Designing a minibinder for a TusA family sulfurtransferase from Sphingomonadales

Target sequence: MNGGESLVDARGLLCPWPVLRLCRAAREMASAGAIRILADDPAAGREIAQLCVERGWKFAPDQAETDAFIVVIG

Starting binder: NKNPVKLNMDEILKVVEKWLEKKGISSSKRKRVISRVRKMLESLLSSDEISEIRKFYDYGRPSYVLILRFKDGGDPVYVSIKNFILQ

Computed backbone of the complex, before any changes:
Amino acid sequence: MNGGESLVDARGLLCPWPVLRLCRAAREMASAGAIRILADDPAAGREIAQLCVERGWKFAPDQAETDAFIVVIG
Amino acid sequence: NKNPVKLNMDEILKVVEKWLEKKGISSSKRKRVISRVRKMLESLLSSDEISEIRKFYDYGRPSYVLILRFKDGGDPVYVSIKNFILQ
């Protein structure tokens, strides 16, 4: 069951905006959960991964969509 | 009074340029990276969301990591500009 996933659409935004949008969405989560973030800046995946290491969040690219990343918080 | 956000931008760009020179990055690539960083800073400055942009000091040394703070609070966000340099 894949409930509780939030979507952040940051396509068309240059870094660091995808990371900033992700941080805002994480702050607004009431509890642990997953965020799917869409971002097409070539640097975004690396930036999101680095943020996840800093925050202790799990990170994975979505195998089905090249511009999508899954971030698990909590 | 001076605009604190404008002063932070010029200082950030000077730190980045010094760092690029120390790394031995060519003059033409330094110009491209500085242009990219300037565009990033301009988008942050034009936003209603960011109240502060500062250089991150790692062990008392300036570095290529920026500290960003949202106007409405929360933990600061650290952004590495290294990803624009080592593509």
């Amino acid at each position: 069951m894949n409930g509780g996933e939030s979507l952040v659409d940051a396509r068309g935004l240059l870094c660091p905006w995808p990371v900033l949008r992700l941080c805002r969405a994480a702050r607004e989560m009431a509890s642990a959960g997953a965020i799917r973030i869409l971002a097409d800046d070539p640097a975004a995946g690396r930036e999101i991964a680095q943020l996840c290491v800093e925050r202790g969040w799990k990170f994975a690219p979505d195998q089905a969509e090249t511009d999508a990343f899954i971030v698990v918080i909590g | 009074n001076k605009n604190p956000v404008k002063l932070n931008m010029d200082e950030i760009l000077k730190v980045v340029e010094k760092w690029l020179e120390k790394k031995g990055i060519s003059s033409s690539k330094r110009k491209r990276v500085i242009s990219r960083v300037r565009k990033m800073l301009e988008s942050l400055l034009s936003s209603d969301e960011i109240s502060e942009i500062r250089k991150f000091y790692d062990y008392g040394r300036p570095s290529y990591v920026l500290i960003l703070r949202f106007k409405d609070g929360g933990d600061p966000v650290y952004v590495s500009i290294k990803n624009f340099i080592l593509q």

All structures and outcomes here are computed predictions, untested by experiment.

1. Problem: Binder Glu49 touches target Trp17 and forms salt bridges with Arg21 and Arg24; binder Phe70 rests on target Leu20 and Cys23; binder Asp72 pairs with target Arg27. What do Glu49Arg, Phe70Leu and Asp72Tyr do? Solution: The calculation strongly disfavors them, and no reliable pose emerges. Removing acids and placing an arginine near the target's arginines probably trades attraction for repulsion. The starting binder remains the parent, the design on which changes are made.

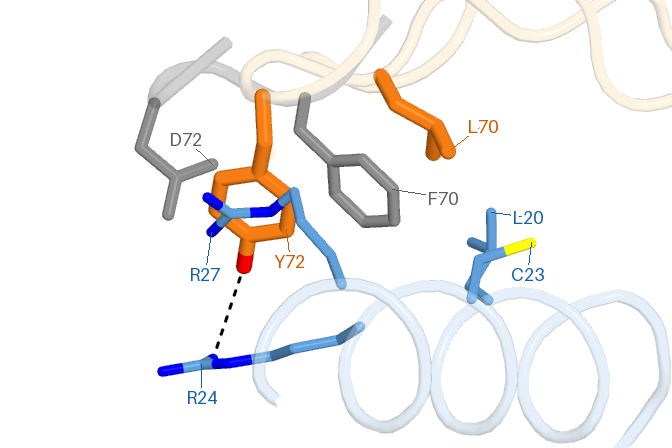
Asp72Tyr and Phe70Leu near target Leu20, Cys23, Arg24 and Arg27, with old side chains gray, new ones orange and target residues blue. Each close-up shows one of several predicted models, with close polar atoms joined by dashes; only those that persist from model to model count as bonds in the text.

2. Problem: What follows from Lys2Ser, Arg32Lys, Lys55Ile and Arg61Leu, at binder positions with no lasting target contact? Solution: The modelled interaction gets stronger, and this design becomes the parent. The new residues also stay off the target, although binder Phe70 now reaches target Arg27. Contacts explain little here; a less positive binder may suit this arginine-rich surface.

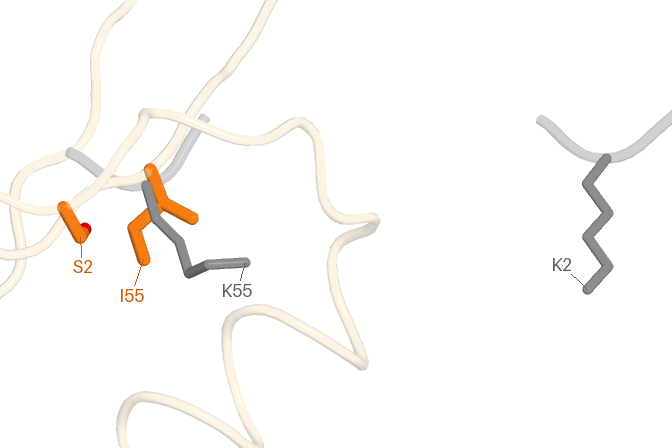
Lys2Ser and Lys55Ile, with the old binder laid onto the new pose and no target residue close enough to draw.

3. Problem: Binder Glu49 pairs with target Arg21 and Arg24, binder Leu68 lies against target Leu20, and binder Asp75 grazes target Arg55. How do Glu49Asp, Leu68Ile and Asp75Glu fare? Solution: They come out behind in the prediction, so the parent stays. Glu75 gains a salt bridge to target Arg55, but Asp49 loses its partners and Ile68 only brushes target Pro16. Aspartate seems too short at 49, even with the same charge.

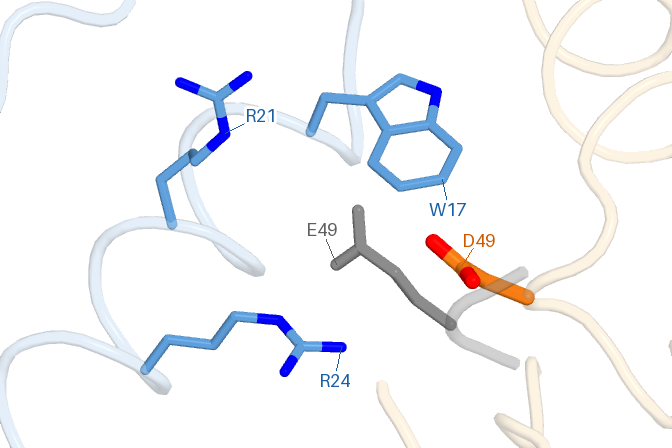
Glu49Asp beside target Trp17, Arg21 and Arg24.

4. Problem: What happens with Asp72Ser, Val77Ile and Phe84Trp, whose old residues meet target Arg27, the Leu20 and Cys23 patch, and Cys15, respectively? Solution: The set is expected to hurt and is dropped. Ile77 and Trp84 keep those contacts, while Ser72 replaces a salt bridge with a hydrogen bond. Binder Phe70 loses target Arg27, and binder Pro76 loses its backbone hydrogen bond to target Arg55. This loop's hold probably loosens.

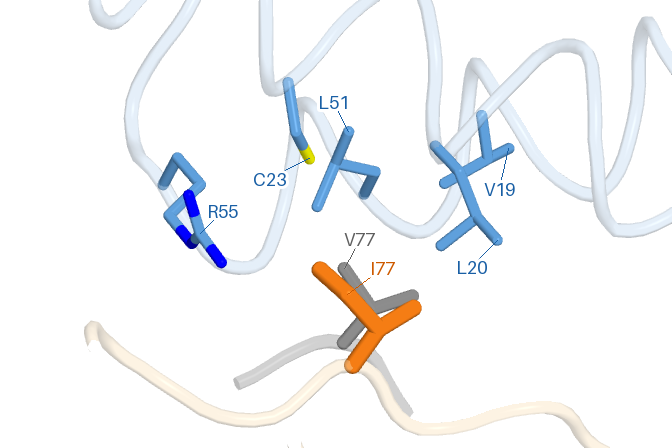
Val77Ile among target Val19, Leu20, Cys23, Leu51 and Arg55.

5. Problem: Binder Ser47, Leu68 and Val79 sit against target Trp17, Leu20 and Pro16, respectively, while binder Leu86 has no regular partner. What is the effect of Ser47Pro, Leu68Glu, Val79Phe and Leu86Ile? Solution: A large predicted loss, with no dependable pose, leaves the parent in place. A charge against a nonpolar patch is likely costly, though the rigid proline or bulky phenylalanine could also interfere.

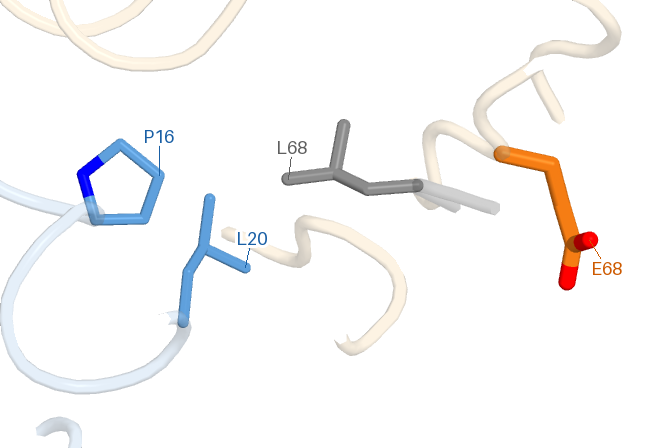
Leu68Glu near target Pro16 and Leu20, with the variant laid onto the parent's pose.

6. Problem: Binder Ser43 touches and hydrogen-bonds to target Trp17, binder Glu49 pairs with target Arg21 and Arg24, and binder Val79 covers target Pro16. How does the prediction respond to Ser43Gln, Glu49Ala and Val79Ile? Solution: The design falls far behind, cannot be placed with confidence and is discarded. Alanine cannot form salt bridges, and glutamine may be too long beside the target's tryptophan.

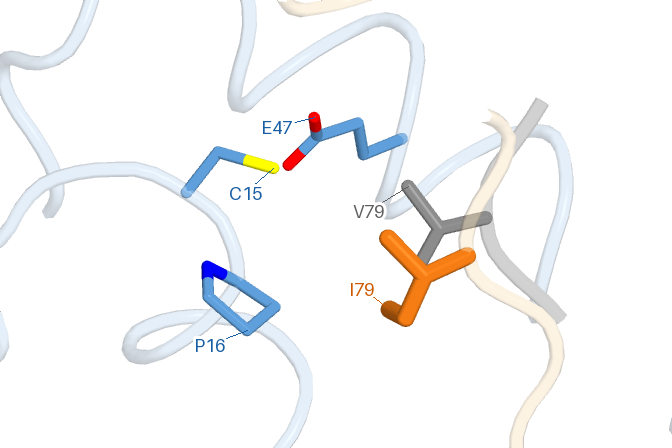
Val79Ile near target Cys15, Pro16 and Glu47.

7. Problem: Consider Asp72Asn, Val79Ile, Leu86Met and Gln87Arg. In the parent, Asp72 pairs with target Arg27, Val79 covers target Pro16, Leu86 is free, and Gln87 skims target Asp41 and Ala43. What results? Solution: The modelled interaction gets weaker, and the parent stands. Ile79 keeps its contact, Met86 stays free, and Arg87 grazes target Pro42. Asn72 offers target Arg27 only a hydrogen bond, again suggesting that the charge matters. Because Ile79 permits a pose here, it is unlikely to explain design 6 alone.

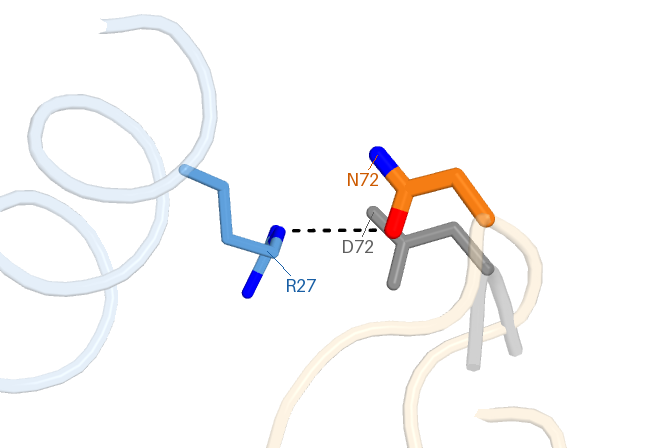
Asp72Asn beside target Arg27.

8. Problem: Binder Ile50 brushes target Leu20, binder Val77 nestles against target Leu20 and Cys23, and binder Leu86 lacks a steady contact. What comes of Ile50Val, Val77Ala and Leu86Met? Solution: They are heavily disfavored by the calculation, yield no trustworthy pose and are not kept. Shrinking the side chains at 50 and 77 probably leaves target Leu20 poorly covered.

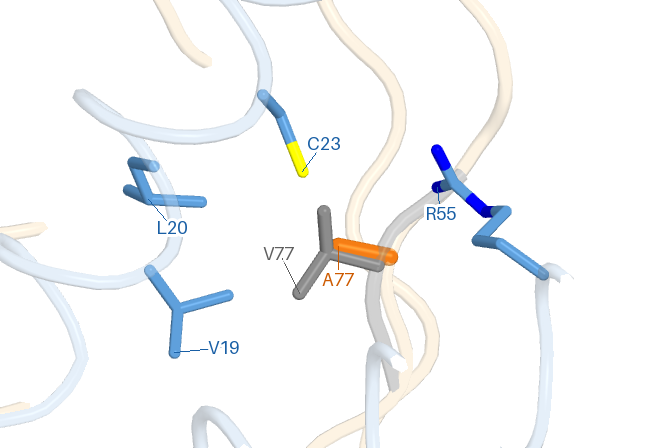
Val77Ala near target Val19, Leu20, Cys23 and Arg55, with the variant laid onto the parent's pose.

9. Problem: Binder Lys39 and Ser80 have no stable partners, and binder Phe84 leans on target Cys15. How do Lys39Arg, Ser80Asn and Phe84Gln perform? Solution: They bring a large predicted gain and give the new parent. Gln84 hydrogen-bonds to target Glu47, while Arg39 and Asn80 lightly touch target Leu14 and Gln50. Binder Asn83 adds a backbone hydrogen bond to target Arg46 and contact with target Glu47; binder Leu86 settles on target Pro42, though binder Phe70 loses target Arg27. An amide at 84 may seat the binder's tail better against this polar region, but no change is tested alone.

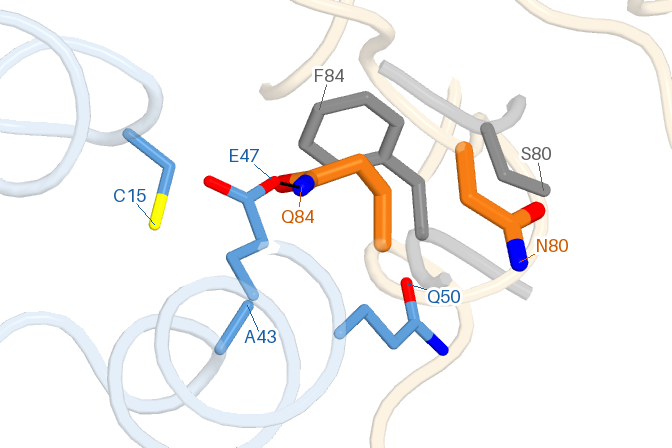
Phe84Gln and Ser80Asn near target Cys15, Ala43, Glu47 and Gln50.

10. Problem: What about Ile50Pro, Pro76Leu and Gln84Leu? The old Ile50 grazes target Leu20, Pro76 makes a backbone hydrogen bond with target Arg55, and Gln84 bonds to target Glu47. Solution: This design comes out far behind, without a credible pose, and the parent is retained. Leucine cannot supply glutamine's side-chain hydrogen bond, and adding or removing prolines may reshape both of the other loops.

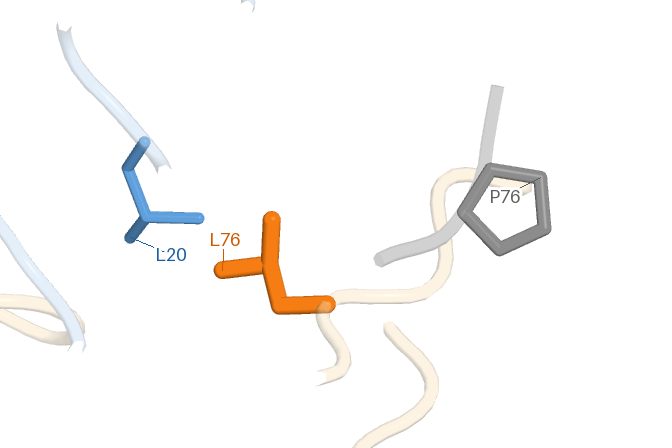
Pro76Leu near target Leu20, with the variant laid onto the parent's pose.

11. Problem: Binder Ser46 and Arg69 make no consistent contact, while binder Phe70 rests on target Leu20. Where do Ser46Ala, Arg69Lys and Phe70Leu lead? Solution: They are expected to help and are carried forward as the parent. Ala46 and Lys69 remain off the target, Leu70 only skims target Leu20 and Arg27, and binder Gln84 gains contact with target Cys15. These contacts hardly explain the gain; alanine may steady the binder's second helix. Leu70 is evidently tolerated, which points to the other changes in design 1.

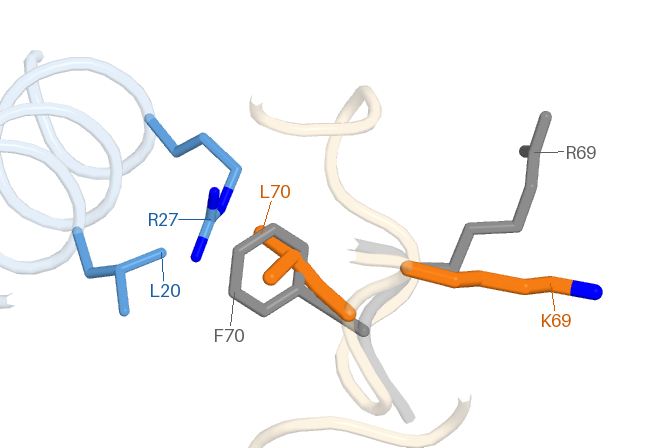
Phe70Leu and Arg69Lys, with target Leu20 and Arg27.

12. Problem: Binder Leu44 covers target Pro16 and Trp17, binder Leu70 skims target Leu20 and Arg27, and binder Leu86 rests on target Pro42. Binder Asn83 touches target Arg46 and Glu47 and hydrogen-bonds to Arg46 and Gln50. What do Leu44Tyr, Leu70Tyr, Asn83Glu and Leu86Met bring? Solution: The predicted loss is large, no pose is convincing, and the parent stays. Tyr44 may crowd the target's rings, and Glu83 may be repelled by target Glu47.

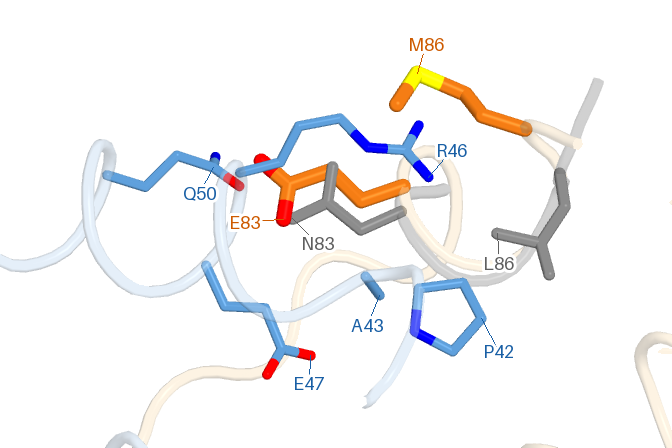
Asn83Glu and Leu86Met near target Pro42, Ala43, Arg46, Glu47 and Gln50, with the variant laid onto the parent's pose.

13. Problem: Binder Leu61 is free, binder Lys82 brushes target Arg46, and binder Gln84 meets target Cys15 and Glu47. How are Leu61Arg, Lys82Gln and Gln84Phe judged? Solution: The calculation disfavors them, so they are set aside. Binder Arg61 forms a salt bridge with target Glu54, which binder Tyr78 also touches, and Gln82 makes no steady contact. Phe84 keeps target Cys15 but lacks the bond to Glu47. Binder Met40, Ser43 and Leu86 lose packing against target Cys15, Trp17 and Pro42, respectively. These losses apparently outweigh the new salt bridge.

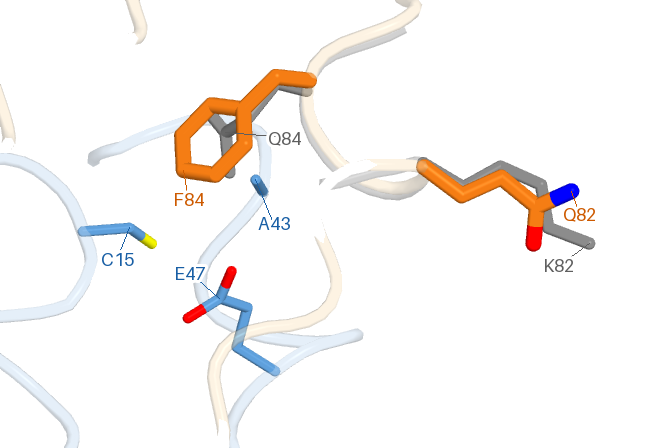
Gln84Phe and Lys82Gln, with target Cys15, Ala43 and Glu47.

14. Problem: Binder Glu49 meets target Trp17 and Arg21, binder Asp75 grazes target Arg55, and binder Val77 lies on target Leu20. What do Glu49Lys, Asp75Ile and Val77Ala do? Solution: They are expected to hurt greatly, and the parent is kept. No reliable pose appears, plausibly because lysine repels target Arg21 and alanine covers too little of target Leu20.

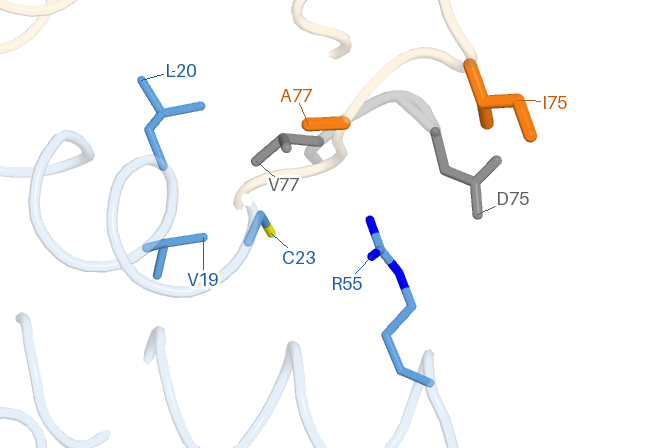
Val77Ala and Asp75Ile near target Val19, Leu20, Cys23 and Arg55, with the variant laid onto the parent's pose.

15. Problem: Binder Leu70 skims target Leu20 and Arg27, binder Asn83 engages target Arg46, Glu47 and Gln50, and binder Ile85 brushes target Arg46. How do Leu70Val, Asn83Gln and Ile85Leu compare? Solution: The modelled interaction weakens, and the changes are dropped. Val70 keeps the light contacts, Leu85 has none, and Gln83 holds only target Arg46. Binder Ile50 gains packing on target Leu20, but binder Gln84 leaves target Cys15 and binder Leu86 shifts from target Pro42 to Arg46. The longer amide may push the tail out of position.

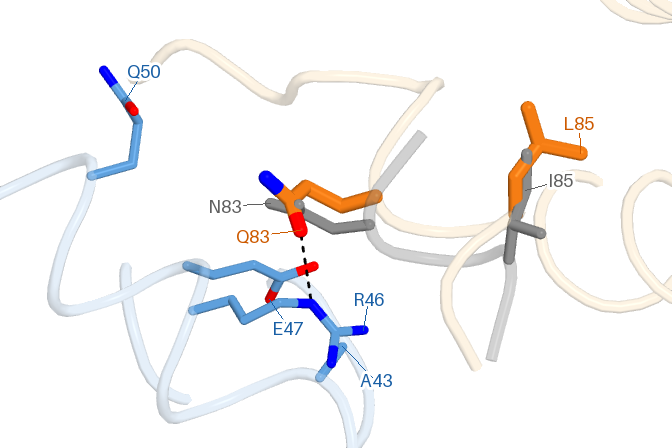
Asn83Gln and Ile85Leu near target Ala43, Arg46, Glu47 and Gln50.

16. Problem: What follows from Ser43Asn, Ile50Phe and Lys82Asn, where Ser43 touches and bonds to target Trp17, Ile50 grazes target Leu20, and Lys82 grazes target Arg46? Solution: The design lands far behind in the prediction and is not adopted. Asn43 keeps the hydrogen bond without the packing, Asn82 loses contact, and Phe50 presses on target Trp17 and Leu20. Binder Glu49 loses its salt bridge to target Arg21, perhaps displaced by the neighboring ring.

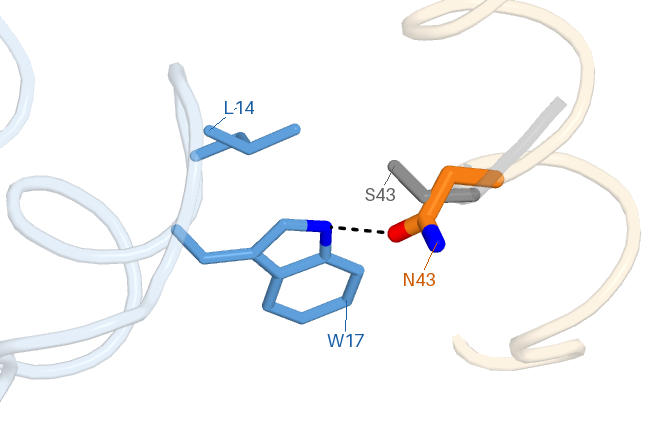
Ser43Asn beside target Leu14 and Trp17.

17. Problem: Binder Leu44 covers target Pro16 and Trp17, binder Asn83 engages target Arg46, Glu47 and Gln50, and binder Leu86 rests on target Pro42. What is the effect of Leu44Ala, Asn83Lys and Leu86Ala? Solution: Here the predicted loss is large, the pose is uncertain, and the parent stands. The alanines likely give up nonpolar packing, while lysine may fit poorly beside target Arg46.

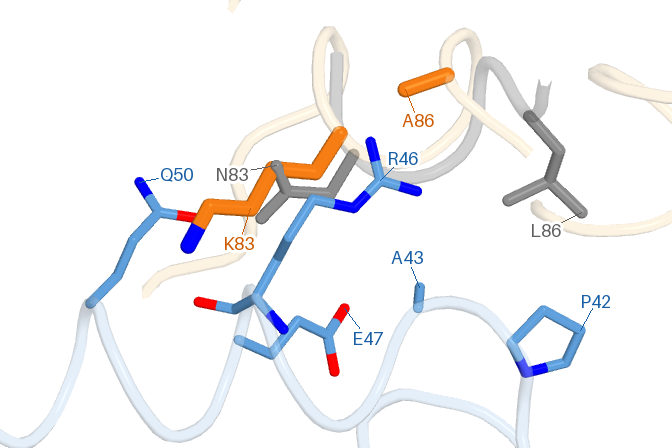
Asn83Lys and Leu86Ala near target Pro42, Ala43, Arg46, Glu47 and Gln50, with the variant laid onto the parent's pose.

The best overall is design 11, which also carries the changes from designs 2 and 9. It comes out far ahead of the start in the prediction, with a confidently modelled interface.

Final binder: NSNPVKLNMDEILKVVEKWLEKKGISSSKRKKVISRVRRMLESLLASDEISEIRIFYDYGLPSYVLILKLKDGGDPVYVNIKNQILQ

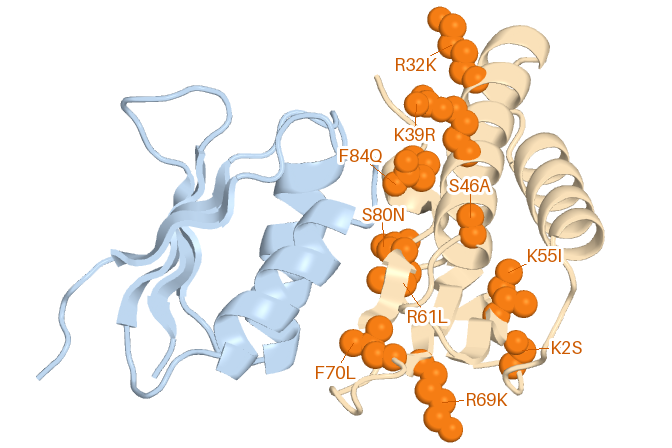
The whole final complex, with the target pale blue, the binder pale orange and side chains that differ from the start as orange spheres.

Since changes come in groups, the preferences at single positions are inferences. The predictions favor medium-sized nonpolar side chains over the target's Cys15, Pro16, Trp17 and Leu20, supplied by binder Met40, Leu44, Leu68, Val77 and Val79, with the small binder Ser43 and Ser47 beside target Trp17. Around this patch they favor complementary charges: binder Glu49 for target Arg21, binder Asp72 for target Arg27, and binder Arg36, never varied, for target Asp41. Binder Pro76 adds a backbone hydrogen bond to target Arg55. In the tail they favor neutral amides, Asn83 and Gln84, facing target Arg46, Glu47 and Gln50, followed by Leu86 on target Pro42.

The predictions disfavor designs that shorten or reverse the binder's acid at 49, neutralize 72, shrink or enlarge the nonpolar core residues, or put a charge at 68 or 83. Nonpolar replacements for binder Gln84 also fall behind, and a new contact at the rim does not appear to repay the loss of established ones.